# Designing a minibinder for the copper-sensing repressor CsoR

How can a small protein cover an oily surface that has both acids and bases around its edges? That is the problem posed by this largely helical site on CsoR, a copper-sensing transcriptional repressor from Actinomycetota.

Target: MKSAQQRKALQSLETVGGHLDAVIGMVEDRTSCPDVVKQLTVAQAGIEATGRVVFRNHLETCVATSIRNGRTEEVLDELMETLKYGRRFLRPSPEPSAHRETDHRVRS

Starting binder: DEDDEEDEEAFEAYLEEEAIPFLKLLLDEGFSVSTAVDAFIIALSRFAANGGEAMTLEEMLEIARQ

Predicted structure:
Amino acid sequence: MKSAQQRKALQSLETVGGHLDAVIGMVEDRTSCPDVVKQLTVAQAGIEATGRVVFRNHLETCVATSIRNGRTEEVLDELMETLKYGRRFLRPSPEPSAHRETDHRVRS
Amino acid sequence: DEDDEEDEEAFEAYLEEEAIPFLKLLLDEGFSVSTAVDAFIIALSRFAANGGEAMTLEEMLEIARQ
């Protein structure tokens, strides 16, 4: 994974980890369900962003290997496996738009 | 999608017959791996979204030049 892509994936994962830690605490403290669902939605978006970065990096690695080594058939199988699990990252997320805004707009 | 397994053969055929040759062509033309993968992902997304309507290699090259 290239350094810039690795840094971006790590930043997203660290953010998701912080959100999950917060949600664990909220559930332990019996915080209201709407607040817990809001935080889970943010964490889900972070997981999806991380997945897109990792998926794209894997495609780039497979492509570079295939072309430079001339091993198209072996890499075709690898690409099919990658796309079998990663096809969801080829399309924009169809998530509801009702509460996709950040907390900045809500707190005022 | 709702019929992913039935579409898998069509997707595999597109990948093998159109998308991967397109990707090789882009790299042979001197495009960076990053640019070639971007165009490759766009082509796959359009194929998946349009129910298997393939683009020509010339159309896909035009996407890569943007």

The 66-residue binder meets the target with its first two helices. Each trial edits the template, meaning the best design so far, and is compared with it. All structures and outcomes here come from computational prediction of the interface, and none is measured.

## Trial 1: L15D, V37P, D38L, A49F

What happens when both helices are edited together? Predicted binding is weaker. No reliable pose emerges, so explanations are inferences from the template. L15D puts a charge against the target's L76, M80 and L83, V37P may distort helix 2, and D38L gives up a salt bridge to the target's R56.

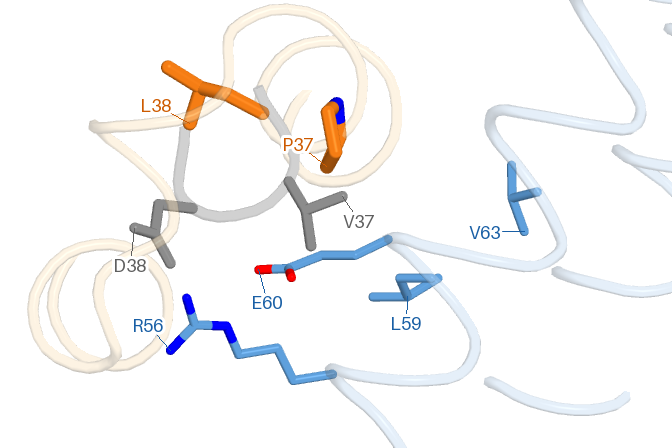
V37P and D38L near R56, L59, E60 and V63, with old side chains gray, new ones orange and target residues blue. In every panel, a dashed line is a polar contact in that particular model; the text counts only contacts that most of the models share.

## Trial 2: L15D, L27M

How does aspartate 15 fare alongside methionine 27? This variant is also a poorer predicted binder, with an uncertain pose. Burying an acid among hydrophobic side chains is a plausible cost, though L27M, beside the target's I67, may contribute.

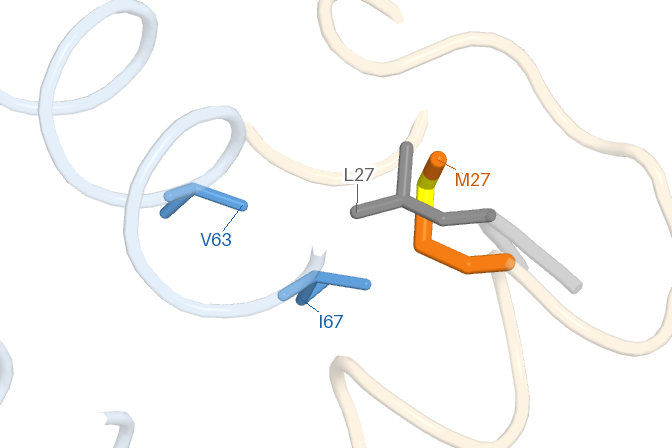
L27M near the target's V63 and I67.

## Trial 3: D1E, E16Q, D38R

What follows from rearranging charges? The edits are predicted to be damaging, and the binder cannot be placed reliably. D38R brings a positive charge toward the target's R56, suggesting repulsion. E16Q neutralizes a residue beside the target's L76, while position 1 had no stable contact.

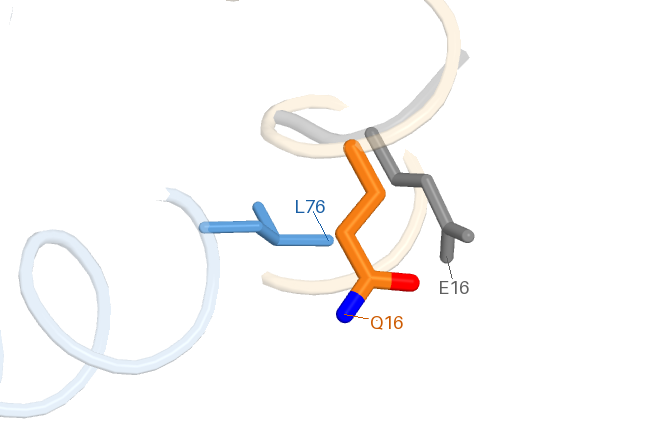
E16Q near the target's L76, with the variant laid onto the template's pose.

## Trial 4: E12D, L23Y, L27K, A48L

How does the site respond to more polar replacements for two leucines? Predicted affinity decreases, and the pose is unresolved. The binder's L23 and L27 covered the target's V63 and I67, which may suit neither bulky tyrosine nor charged lysine. The roles of E12D and A48L cannot be separated out.

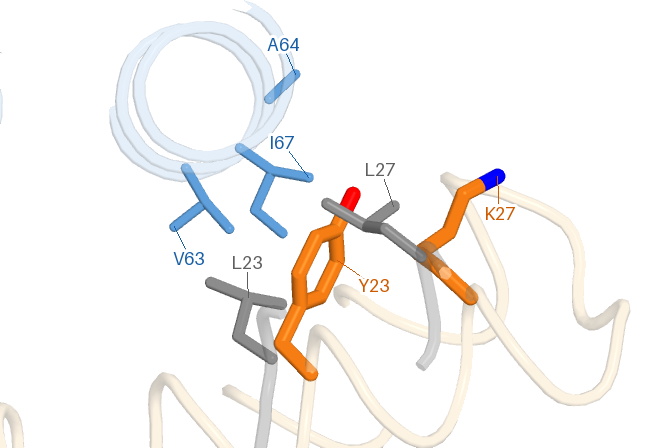
L23Y and L27K near the target's V63, A64 and I67.

## Trial 5: E16F, I20Y, L44T, A48M

What do two aromatics and a reshaped helix 2 do? Together they are predicted to be tolerated, and the template stays. In a shifted pose, the binder's F16 and Y20 meet the target's L76, but position 20 loses L79. T44 leaves the target's L83 and only grazes L90, while M48 reaches R87 and L90. Gains may offset losses.

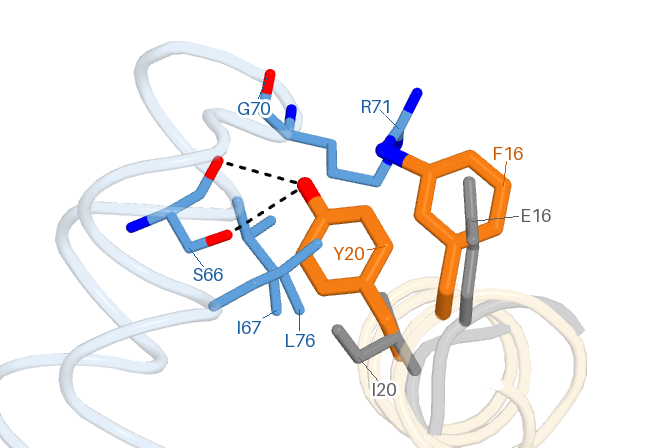
I20Y and E16F near the target's S66, I67 and L76, with the old binder laid onto the new pose.

## Trial 6: F11Y, I20A, L27M, V37P

What comes of altering hydrophobic contacts along both helices? The variant is predicted to bind more weakly, with no dependable pose. Proline lacks a helical backbone's hydrogen-bond donor, and the binder's V37 lay against the target's L59, E60 and V63. I20A also trims a side chain that reached the target's L76 and L79.

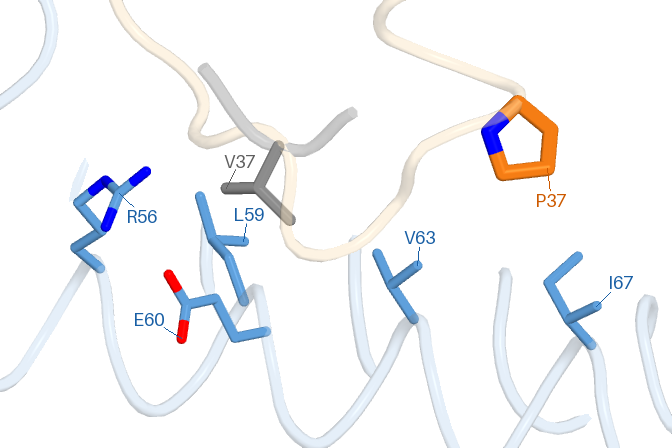
V37P near the target's L59, E60 and V63, with the variant laid onto the template's pose.

## Trial 7: L44W, A48Y

What about large rings on neighboring turns of helix 2? They are predicted to be damaging, leaving the pose uncertain. The binder's L44 rested against the target's L83 and L90, and A48 brushed R91. Crowding is a possible, unconfirmed explanation.

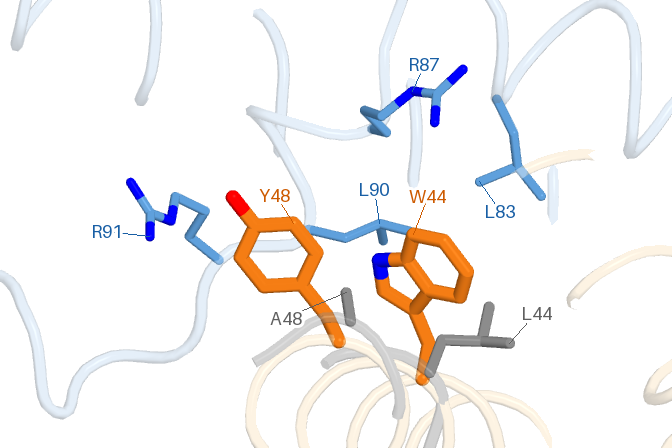
L44W and A48Y near the target's L83, R87, L90 and R91.

## Trial 8: D1Y, E12W, L44E, S45V

How does this reshuffling of polar and nonpolar groups fare? Predicted binding weakens, and no pose is trustworthy. L44E puts an acid beside the target's leucines, and S45V removes a hydroxyl from a residue that hydrogen-bonded to the target's L90 backbone. E12W adds bulk by the target's M80. Any could be responsible.

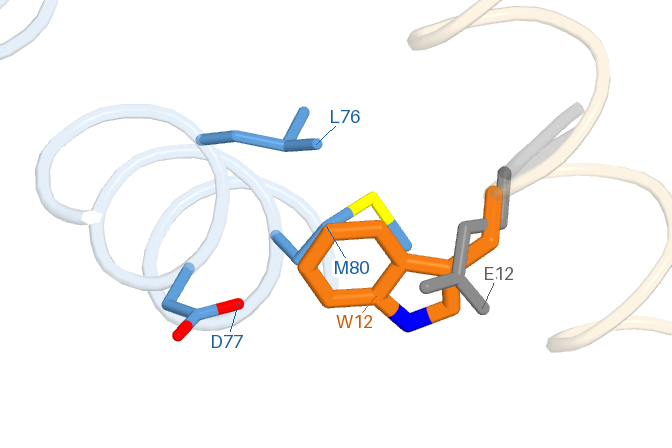
E12W near the target's L76, D77 and M80, with the variant laid onto the template's pose.

## Trial 9: E12F, E16L, K24V, S34Y

What does a more hydrophobic face do? It makes a poorer predicted binder, whose placement is unclear. The binder's K24 hydrogen-bonded to the target's T72, and S34 to R56. Disturbing these bonds may outweigh any added nonpolar contact from positions 12 and 16.

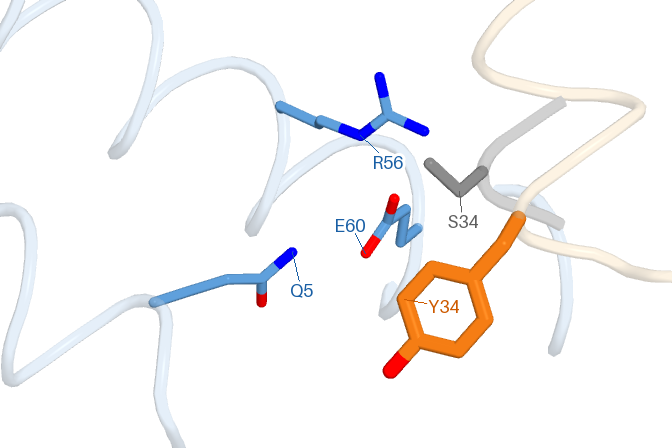
S34Y near the target's Q5, R56 and E60.

## Trial 10: E16R, A48D

What happens with a base in helix 1 and an acid in helix 2? Predicted affinity increases, and this variant becomes the template. The binder's D48 forms a salt bridge with the target's R87, as does the unedited D7. R16 loses its predecessor's contact with the target's L76 and finds no stable partner. The salt bridges are the likelier explanation, although neither edit is isolated.

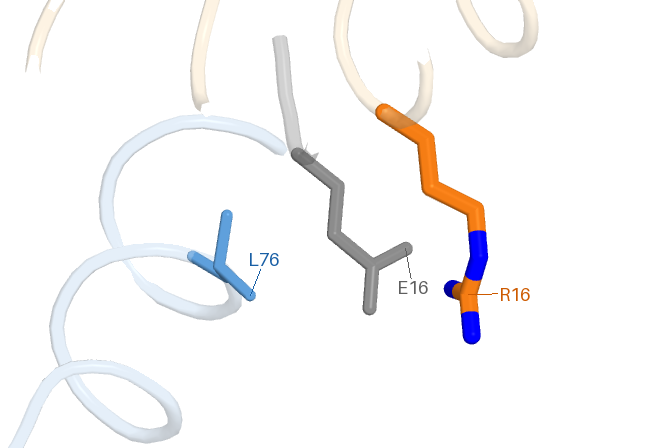
E16R near the target's L76.

## Trial 11: D7E, L15V

What if one side chain grows and another shrinks? Predicted binding is essentially unchanged, so neither edit is kept. The binder's E7 loses the salt bridge to the target's R87, while V15 still meets M80 and L83. That salt bridge seems dispensable.

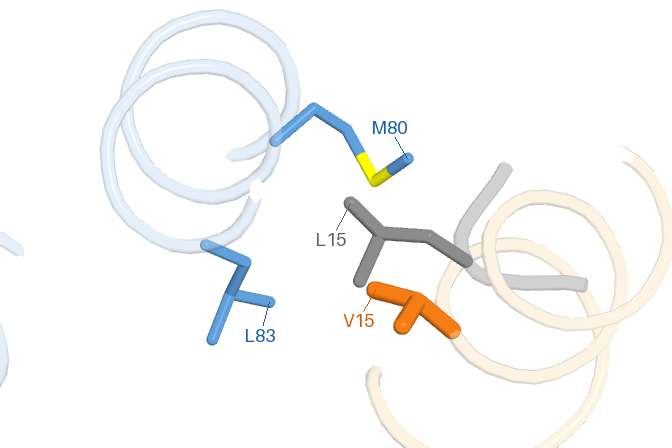
L15V near the target's M80 and L83.

## Trial 12: L27Y, L44I, S45T, D48N

What do a tyrosine and three conservative swaps bring? The variant is predicted to bind more weakly and has no reliable pose. D48N removes the charge paired with the target's R87. Isoleucine and threonine, branched near the backbone, may fit differently at the target's L90, and Y27 may crowd V63 and I67.

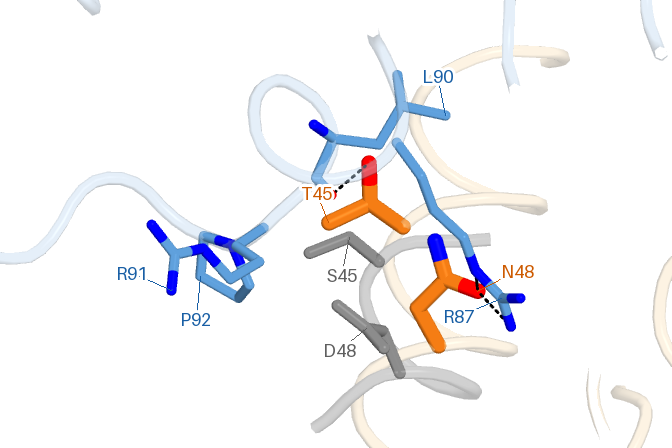
S45T and D48N near the target's R87, L90, R91 and P92.

## Trial 13: F11L, L15S

How do smaller side chains in helix 1 fare? They are predicted to be tolerated, and the template stands. The binder's L11 keeps the target's R87 but loses L90, and S15 only brushes M80 and L83. A new backbone hydrogen bond between the binder's D48 and the target's R91 may compensate. If position 15 hurt the aspartate variants, charge is thus a likelier cause than size.

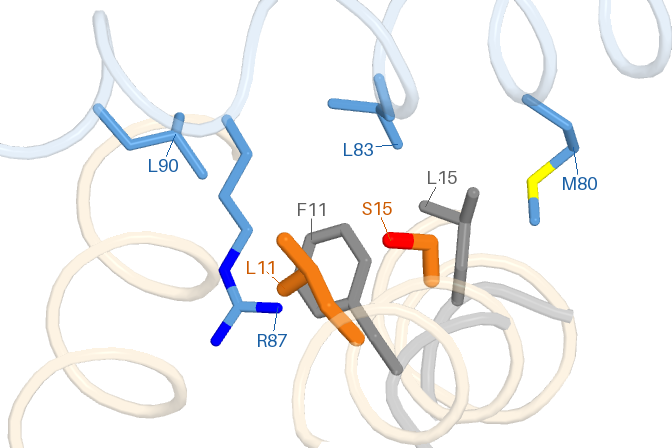
F11L and L15S near the target's M80, L83, R87 and L90.

## Trial 14: E8F, F11M, F22N

What follows when helix 1's aromatic residues are rearranged? The edits are predicted to be advantageous, and all enter the template. The binder's E8 merely grazed the target's R87, whereas F8 lies against M80 and K84. M11 exchanges the target's R87 and L90 for L83, and N22 has no stable contact. Wider hydrophobic coverage plausibly explains the gain.

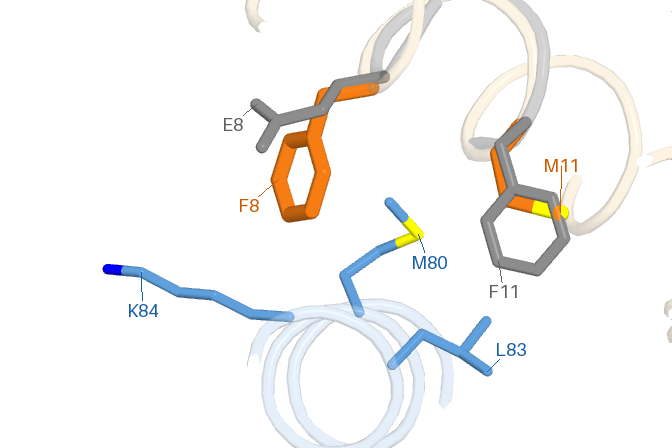
F11M and E8F near the target's M80, L83 and K84, with the old binder laid onto the new pose.

## Trial 15: L23M, K24E, V37I, L44R

How do two charge changes combine with two hydrophobic swaps? Predicted binding is far weaker, and the pose shifts. The binder's E24 loses the hydrogen bond to the target's T72, M23 leaves V63, and I37 trades E60 and V63 for R56 and L59. R44 still meets the target's L90, but S45 loses its bond to that backbone. Several anchors appear to slip together.

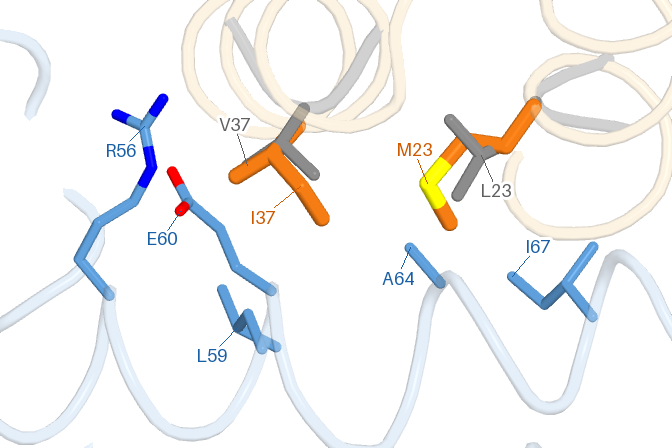
V37I and L23M near the target's R56, L59, E60 and I67, with the old binder laid onto the new pose.

## Trial 16: D7L, E12R, I20L, D38S

What happens when three acids are replaced? The variant is predicted to bind more tightly and becomes the template. The binder's E12 sat close to the target's like-charged D77. R12 makes a salt bridge there while still covering L76 and M80, probably turning repulsion into attraction. S38 holds the target's R56 by a hydrogen bond instead of a salt bridge. L7 gives up its bridge to the target's R87, and L20 keeps L79 but loses L76.

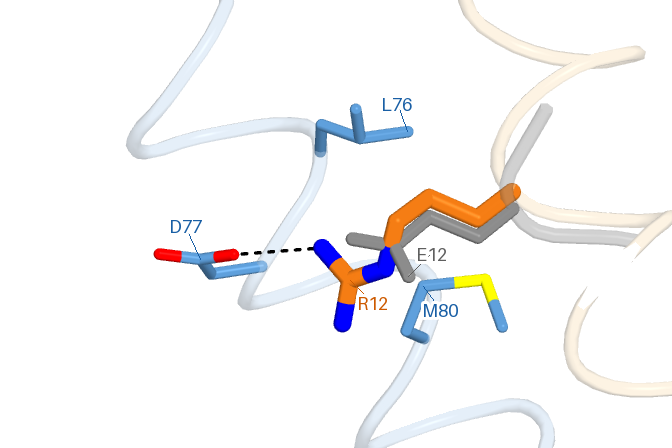
E12R near the target's L76, D77 and M80.

## Trial 17: F8D, R16E, L20I, D48P

What comes of moving acids into helix 1 and proline into helix 2? Predicted affinity decreases. The binder's D8 pairs with the target's R87 but loses the ring's contacts with L83 and K84. E16 forfeits the salt bridge that R16 by now makes with the target's E73. P48 abandons the bridges to the target's R87 and R91, while I20 retains L79. The new charge pair apparently cannot repay these losses.

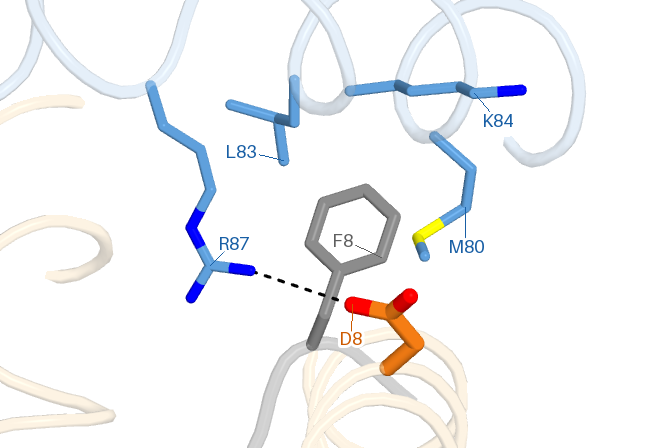
F8D near the target's M80, L83, K84 and R87.

## Trial 18: L15M, L27V, I41V, A49S

What do three hydrophobic swaps and a new hydroxyl do? The result is a better predicted binder, and all four edits are kept. In the template, L15 touches only the target's L76, whereas flexible M15 also reaches L79, M80 and L83. The binder's S49 hydrogen-bonds to the target's R91, V27 retains I67, and V41 moves from L59 to L90. M15 and S49 seem the likeliest contributors.

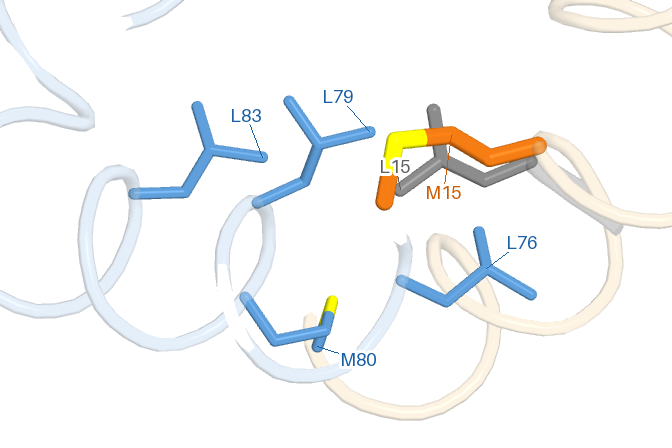
L15M near the target's L76, L79, M80 and L83.

## The resulting design

The best design carries the edits of trials 10, 14, 16 and 18. It has a confidently modelled interface and is predicted to bind far more tightly than the start.

Final binder: DEDDEELFEAMRAYMREEALPNLKLLVDEGFSVSTAVSAFVIALSRFDSNGGEAMTLEEMLEIARQ

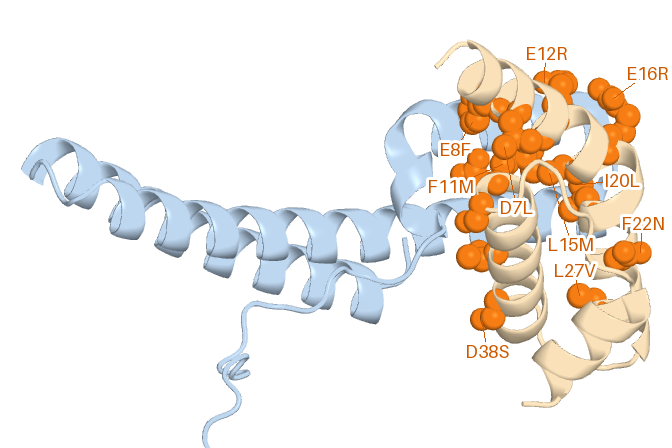
The whole final complex, with the target pale blue, the binder pale orange and side chains that differ from the start as orange spheres.

## What this target wants

The predictions favor hydrophobic cover for the target's L76, L79, M80 and L83, supplied by the binder's F8 and M15. Aliphatic side chains at binder positions 23, 27 and 37 suit the target's V63 and I67, and those at 11, 41 and 44 suit L90.

Around these patches, the predictions favor complementary charges: binder arginines at 12 and 16 for the target's E73 and D77, and aspartate at 48 for R87 and R91. The binder's K24 hydrogen-bonds to the target's S66, serines 34 and 38 to R56, S45 to the L90 backbone, and S49 to R91.

They disfavor proline in helix 2, aspartate at binder position 15, charges or tryptophan at 44, long or bulky replacements at 27, and arginine facing the target's R56. Every trial combines edits, so these preferences remain inferences about individual positions.